# Edits to an antibody Fv against a REP-associated tyrosine transposase

Target, a REP-associated tyrosine transposase from Methylococcaceae: MTEYRQFYLPKAMWFFTVNLADRKNNHLLIDKIDVLRDAFRYVKQRKPFHIDAIVIMPDHLHAIWTLPSDDGDYSVRWNMLKGRFSRAI

Starting Fv, with VH and VL each numbered sequentially: VH: QVQLVQSGAEVKKPGESLKISCKGSGYNFATKPIGWVRQKPGKGLEWVGIILLVPDVKRYSPSFQGLVTFSADKSSSTAYLQWSSLQASDTAIYYCARLAVYLLDLVIDVWGQGTTVTVSS VL: QSVLTQPPSASGTPGQRVTISCSGGSSDLRSEGVNWYQQLPATAPKLLIYNNDERPSGVSDRFSGSKSGTSASLAISGLQSVDEADYFCAAWDLRSVAMLFGGGTKLTVL

Predicted starting complex, target first:
């Protein structure tokens, strides 16, 4: 999980497409799904947000988040997710 | 009140085309995926596939790949399931389903009432 | 394709506690949350339990769920005639990007 694209939706919602840096023959997201679950749990506890939709493919994911009005920093959340995921694998 | 309202029952002959609809209300339709589920008479539930409206991404169960097509119209909050050439084995009830999220897992939290499709000669 | 296994039928008398099992194959239901759906005769399914043991608002506390390893269970306490229905377990399979369903259990209230 090294790059993402985002698009603002109404009411503090954000759309993301997140790709692995090396997508060729890479099934890392599904191969390490339990690590990914733990990373999301870790970040949600520390910087709360709502996952409105998420669909995970072997080498990318699509997500819609609703962020708190007083803490809308999606970049910090993705950095925390990437860091937690990368250290645990 | 969150609802999925499907189009009415259809009686068709083999080889005919069909497009059925699923209209969502009471929520932001574009923000949650729509699933399609088949139930043949007297049988269990079968996954047909999923459509994401943002981005427009479709994933069909292998046994339905090439047999059905998903589409959606965000402006009318409507998803569609269509066949180009119906077969008698397509006789079933077809449900649309809203998918909610628990952590990373999808859960059907709202079902449409179903559309009965009967294909016979 | 992967299928969750349920007994085809179950029965009980009013007031009894009945359980319905759901088991995955070798790679199914490891960490996935199990959901349960009730389908009353001639109606659409309804969500009873999600994430193994969570009840949506409006679902009676007579319904409870549990999961251990790759096996899950739905329990119905204080069985009533209105509980006569088909019950399906389900789980989202991240590998196939698909919902897996159990074959369903027809519950008869005697």
């Amino acid at each position: 999980m090294t790059e993402y694209r985002q698009f603002y939706l109404p009411k503090a919602m954000w759309f993301f497409t997140v790709n692995l840096a090396d997508r060729k023959n890479n099934h890392l997201l599904i191969d390490k799904i339990d690590v990914l679950r733990d990373a999301f749990r870790y970040v949600k506890q520390r910087k709360p947000f709502h996952i409105d939709a998420i669909v995970i493919m072997p080498d990318h994911l699509h997500a819609i988040w609703t962020l708190p009005s007083d803490d809308g920093d999606y970049s910090v959340r993705w950095n925390m997710l990437k860091g937690r995921f990368s250290r645990a694998i | 009140q969150v609802q999925l309202v499907q189009s009415g029952a259809e009686v068709k002959k083999p080889g005919e085309s069909l497009k059925i609809s699923c209209k969502g209300s009471g929520y932001n339709f574009a923000t949650k995926p729509i699933g399609w589920v088949r139930q043949k008479p007297g049988k269990g539930l079968e996954w047909v596939g999923i459509i994401l409206l943002v981005p427009d991404v479709k994933r069909y169960s292998p046994s339905f790949q090439g047999l059905v097509t998903f589409s959606a119209d965000k402006s009318s909050s409507t998803a569609y399931l269509q066949w180009s050439s119906l077969q008698a084995s397509d006789t079933a009830i077809y449900y649309c389903a809203r998918l909610a999220v628990y952590l990373l897992d999808l859960v059907i939290d709202v079902w449409g009432q179903g559309t009965t499709v009967t294909v016979s000669s | 394709q992967s299928v969750l296994t349920q007994p085809p039928s179950a029965s009980g008398t009013p007031g009894q506690r009945v359980t319905i099992s759901c088991s995955g194959g070798s790679s199914d239901l490891r960490s996935e949350g199990v959901n349960w759906y009730q389908q009353l005769p001639a109606t659409a399914p309804k969500l009873l339990i999600y994430n193994n043991d969570e009840r949506p608002s409006g679902v009676s506390d007579r319904f409870s769920g549990s999961k251990s390893g790759t096996s899950a269970s739905l329990a119905i306490s204080g069985l009533q005639s209105v509980d006569e229905a088909d019950y399906f377990c389900a789980a989202w399979d991240l590998r196939s990007v698909a919902m897996l369903f159990g074959g369903g259990t027809k519950l008869t209230v005697l």

All structures and outcomes described here are model predictions, plausible but untested by experiment.

## VH P55G

Predicted affinity rose with VH P55G. In CDR-H2, proline had rested against target Phe15 and His62, whereas glycine only grazed Phe15. However, VH Val54 gained target Phe7 and Leu9, and VH Leu52 moved from target Val55 to Ile64. A more flexible loop may have settled better on these hydrophobic strand residues, although VH Leu103 lost its packing on a target helix. This mutant became the baseline.

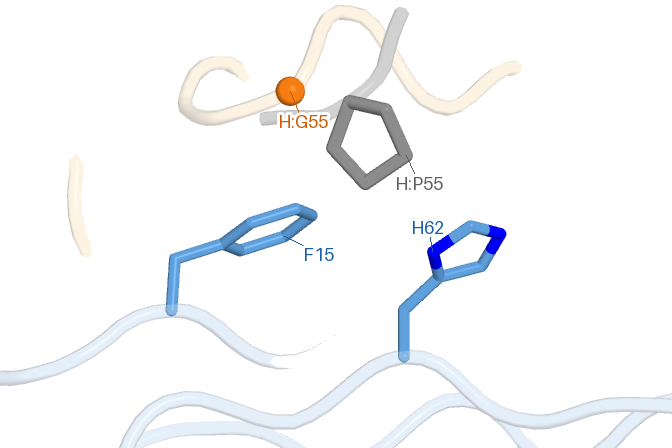
VH P55G beside target Phe15 and His62, with the old side chain gray, the new residue orange and the target blue. Each close-up shows one of several predicted models, with close polar atoms joined by dashes; only those that persist from model to model count as bonds in the text.

## VH G55P + V101S + L103D and VL S31L

Combining VH G55P + V101S + L103D with VL S31L reduced predicted binding. VH Asp103 formed salt bridges with target Arg37 and Arg41, but VH Ser101 traded hydrophobic packing for a backbone hydrogen bond, and VL Leu31 made no stable contact. Restoring proline also undid the preceding favorable edit.

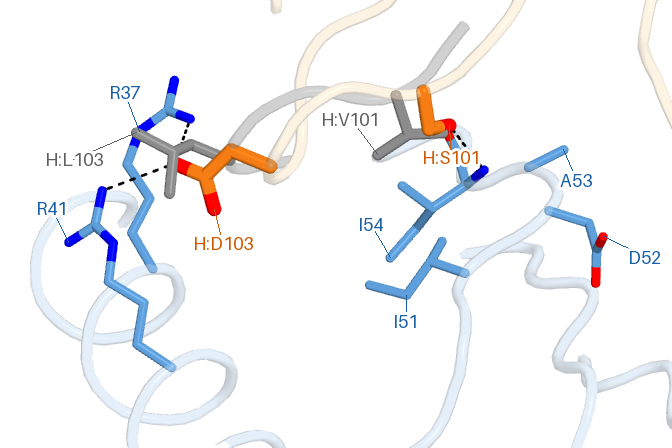
VH V101S + L103D with target Arg37, Arg41 and Ile51 to Ile54.

## VH G55R + V101I

With VH G55R + V101I, predicted affinity fell. VH Arg55 lay against target Phe7 and Phe15, while VH Val54 lost Phe7 and VH Leu52 lost target Ile64. VH Ile101 kept valine's partners. Arginine may have disturbed the arrangement that glycine allowed, although neither edit was isolated.

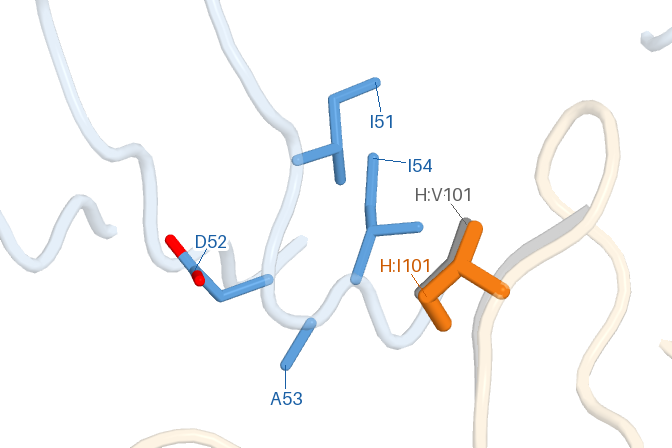
VH V101I against target Ile51 to Ile54.

## VH L104V + L106M

VH L104V + L106M greatly reduced predicted binding. In CDR-H3, Leu104 had sat between a target helix (Leu36, Arg37, Phe40) and strand (Ile54, Ile56). The shorter valine lost Leu36 and Ile56, probably underfilling this pocket. New packing by VH Met106 on target Ala53 and Ile54 did not compensate.

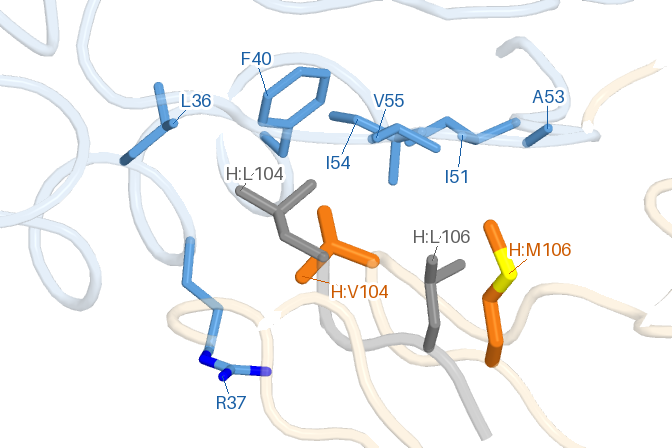
VH L104V + L106M near target Leu36, Phe40, Ala53 and Ile54.

## VH T31V + L103D

Predicted binding was improved by VH T31V + L103D. VH Val31 kept threonine's partners, target Met13 and Ile64, offering them a wholly nonpolar side chain. VH Asp103 retained a backbone hydrogen bond to target Arg37 and added a salt bridge with Arg41, suiting this basic helix face. Either edit may have helped, and both were carried forward.

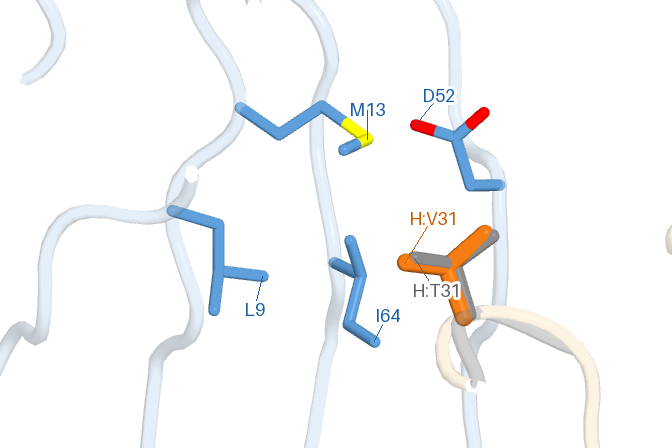
VH T31V among target Leu9, Met13, Asp52 and Ile64.

## VH L104S + D105L

Predicted affinity fell sharply with VH L104S + D105L. The mutant could not be placed reliably on the target, so its contacts were unknown. The edits removed both the leucine filling the pocket and the aspartate paired with target Arg37, plausibly depriving CDR-H3 of its anchorage.

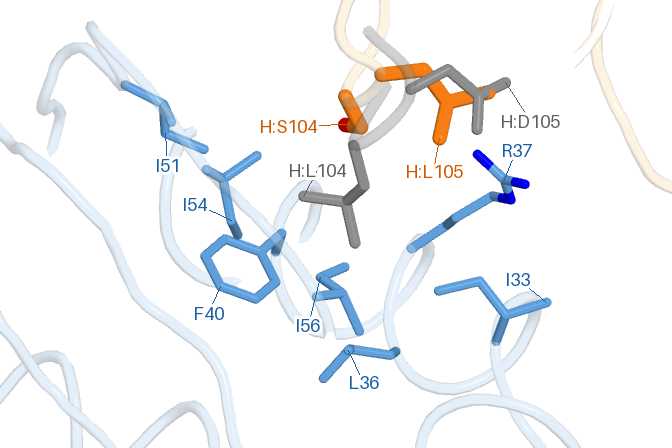
VH L104S + D105L, overlaid on the baseline pose near target Leu36, Arg37, Phe40 and Ile54.

## VH L104I and VL S31L + E32F + S96G

VH L104I with VL S31L + E32F + S96G raised predicted affinity. VH Ile104 preserved leucine's pocket contacts. In CDR-L1, Leu31 exchanged a hydrogen bond to target Asp34 for packing on Ile33, while VL Phe32 covered target Ile30 and Ile33. VL Gly96, like serine, made no lasting contact, and VH Arg59 newly engaged target Met57, His60 and His62. Burying the helix's isoleucines was a plausible benefit, though no edit could be credited alone. All four entered the baseline.

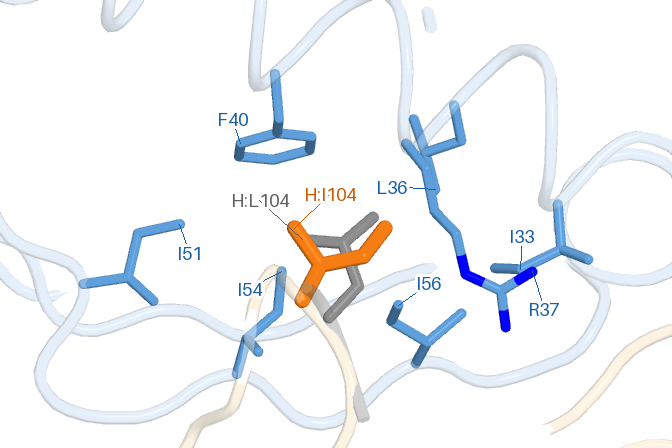
VH L104I among target Leu36, Arg37, Phe40, Ile54 and Ile56.

## VH D103Y + I104D and VL L31D + V97N

A large fall in predicted affinity followed VH D103Y + I104D with VL L31D + V97N. No dependable binding geometry emerged. In the baseline pose, VH Asp104 would bury a charge among hydrophobic residues, VH Tyr103 would forfeit the salt bridge to target Arg41, and polar VL side chains would face target Ile33 and Met57.

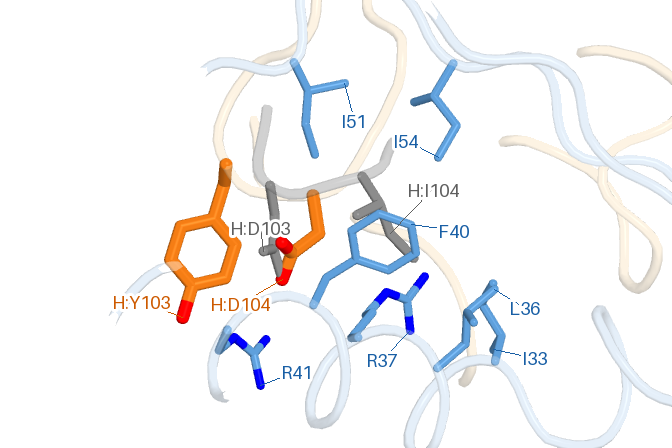
VH D103Y + I104D, overlaid on the baseline pose near target Arg37, Phe40, Arg41 and Ile54.

## VH V54T + V101A + D103G and VL L94M

Predicted binding was reduced by VH V54T + V101A + D103G with VL L94M. VH Thr54 kept valine's partners, but VH Ala101 only skimmed the target strand, VH Gly103 lost the salt bridge to target Arg41, and VL Met94 gave up packing on target Ile30 and Ile56. The cost may have been spread across these sites.

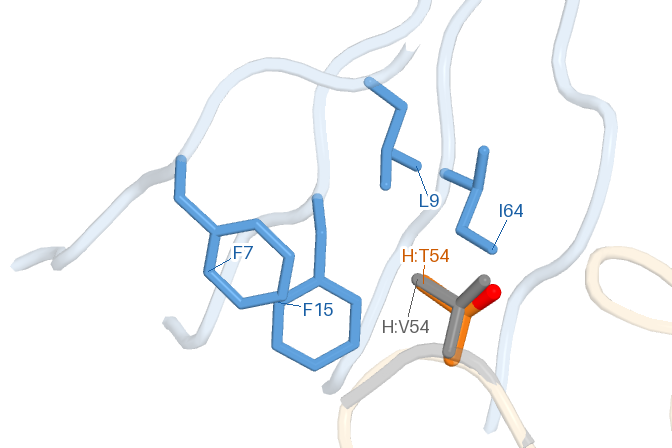
VH V54T against target Phe7, Leu9, Phe15 and Ile64.

## VH L52I + I104W

VH L52I + I104W lowered predicted affinity steeply, and the modelled complex was uncertain. Tryptophan was probably too bulky for the pocket that isoleucine had filled. Replacing VH Leu52, which had contacted target Ala53 and Ile64, may also have contributed.

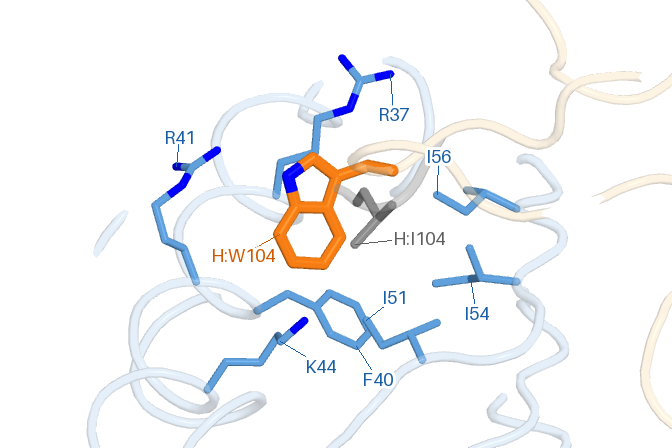
VH I104W near target Arg37, Phe40, Lys44 and Ile54.

## VH V54D and VL L31H

Pairing VH V54D with VL L31H reduced predicted binding. VH Asp54 kept target Leu9 but lost Phe7, Phe15 and Ile64, and VL His31 no longer lay against target Ile33. Both nonpolar surfaces appeared poorly served by more polar partners.

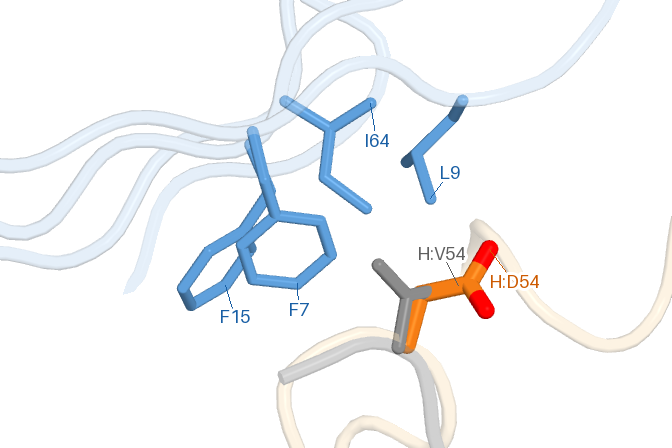
VH V54D with target Phe7, Leu9, Phe15 and Ile64.

## VH V54T + I104F and VL L31V + L94M

For VH V54T + I104F with VL L31V + L94M, predicted affinity fell far below the baseline. VH Phe104 touched target Phe40 and Ile51 but lost the rest of the pocket, suggesting that its ring fitted poorly. VL Val31 and Met94 also lost hydrophobic packing, whereas VH Thr54 kept valine's contacts.

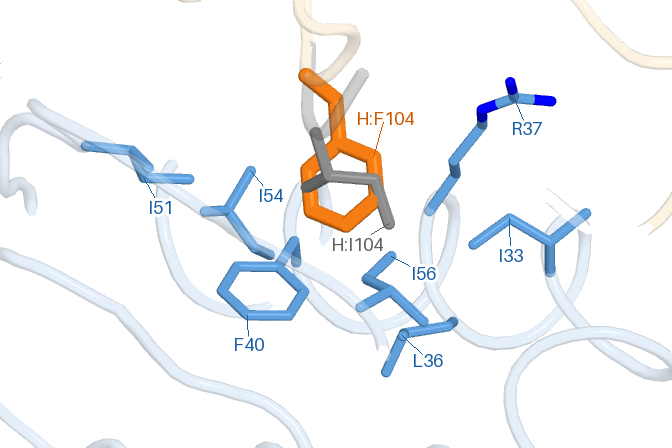
VH I104F with target Leu36, Phe40, Ile51, Ile54 and Ile56.

## VH G55S + V101I

VH G55S + V101I lowered predicted affinity. VH Ser55 met target Phe15, but VH Val54 lost target Phe7 and VH Ile101 lost target Ile51. The result echoed the Arg55 mutant and was consistent with a preference for glycine, although both mutants also carried V101I.

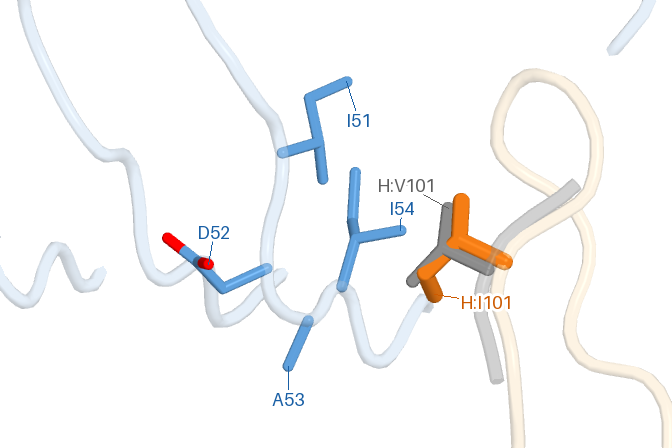
VH V101I beside target Ile51 to Ile54.

## VH P33L + V54I and VL L31Y + R95P

Predicted binding was essentially unchanged by VH P33L + V54I with VL L31Y + R95P. VH Ile54 kept valine's partners, VH Leu33 added target Val55, and VL Tyr31 added target Asp31. VL Pro95, however, lost arginine's packing and its salt bridge to that aspartate. Gains and losses may have cancelled, and the baseline was retained.

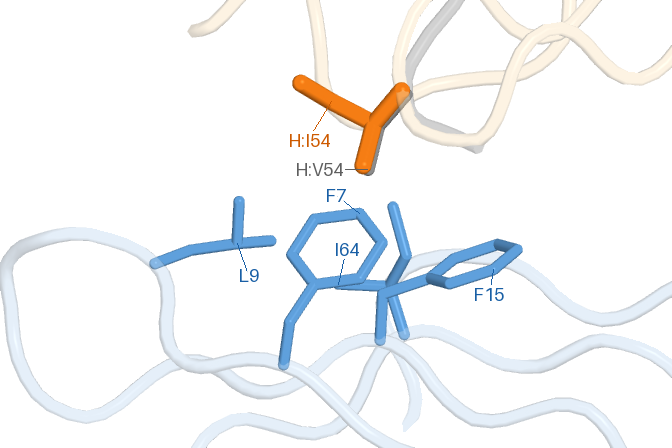
VH V54I against target Phe7, Leu9, Phe15 and Ile64.

## VH P33Y + I50L + L106F and VL L31W

VH P33Y + I50L + L106F with VL L31W strongly reduced predicted binding. The edited VH positions kept their partners, but VL Trp31 contacted target Asp34 instead of Ile33 and Arg37. VL Phe32, Arg95 and Val97 lost contacts with target Ile30, Asp31 and Met57, respectively. Added bulk may have shifted VL, though the contacts did not identify the responsible edit.

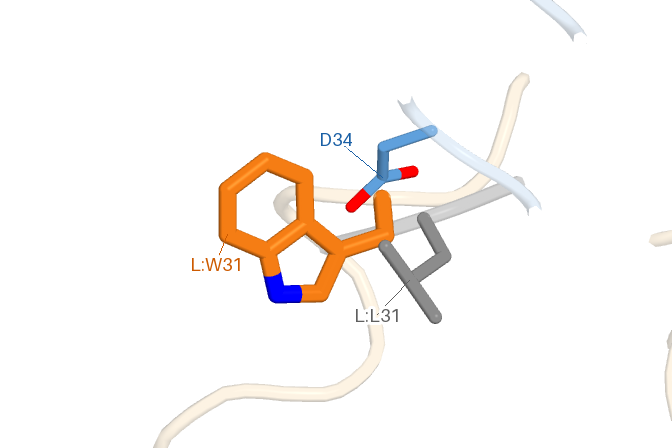
VL L31W beside target Asp34, with the baseline binder overlaid on the mutant's pose.

## VH K32R + P33N

Predicted affinity fell with VH K32R + P33N. VH Arg32 and Asn33 gained hydrogen bonds to the backbone of target Asp52 and Ile54, respectively, while VH Arg59 lost those to target His60 and His62. The new bonds may not have repaid that loss and the cost of burying polar groups.

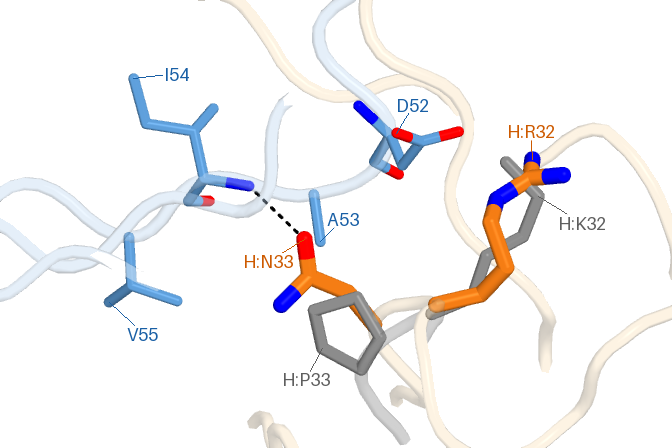
VH K32R + P33N along target Asp52 to Val55.

## The final design and what the target favors

The best design carried VH T31V + P55G + L103D + L104I and VL S31L + E32F + S96G. Its interface was confidently modelled, and its predicted binding was greatly improved over the start.

Final sequence: VH: QVQLVQSGAEVKKPGESLKISCKGSGYNFAVKPIGWVRQKPGKGLEWVGIILLVGDVKRYSPSFQGLVTFSADKSSSTAYLQWSSLQASDTAIYYCARLAVYDIDLVIDVWGQGTTVTVSS VL: QSVLTQPPSASGTPGQRVTISCSGGSSDLRLFGVNWYQQLPATAPKLLIYNNDERPSGVSDRFSGSKSGTSASLAISGLQSVDEADYFCAAWDLRGVAMLFGGGTKLTVL

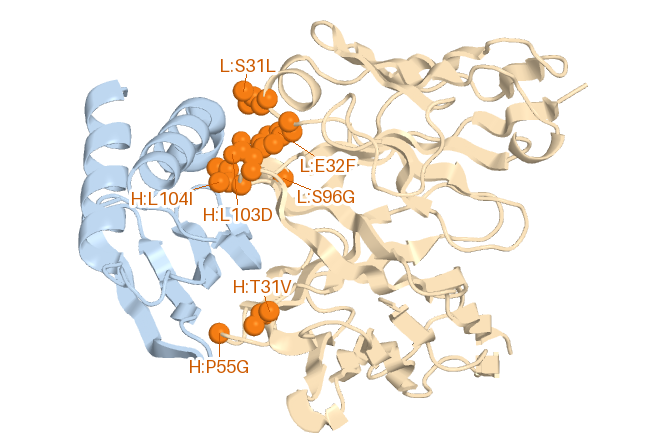
The final complex, with the target pale blue, the binder pale orange and side chains that differ from the start as orange spheres.

The predictions most clearly favored leucine or isoleucine at VH 104, filling the pocket lined by target Leu36, Arg37, Phe40, Ile54 and Ile56. Every mutant with a smaller, polar or aromatic residue there fared much worse, although each carried other edits. Around this anchor, the preferred arrangement placed VH Val101 on the target strand and VH Asp103 and Asp105 opposite target Arg41 and Arg37.

On the sheet around target Phe7, Leu9, Met13, Phe15 and Ile64, the predictions favored aliphatic residues at VH 31 and 54, with glycine at VH 55, the only edit tested alone. In VL, they favored hydrophobic residues at 31 and 32 over target Ile30 and Ile33, supported by VL Leu94, Arg95 and Val97. They disfavored placing charge on the nonpolar patches, shrinking the CDR-H3 side chains that pack there, and adding several bulky rings at once.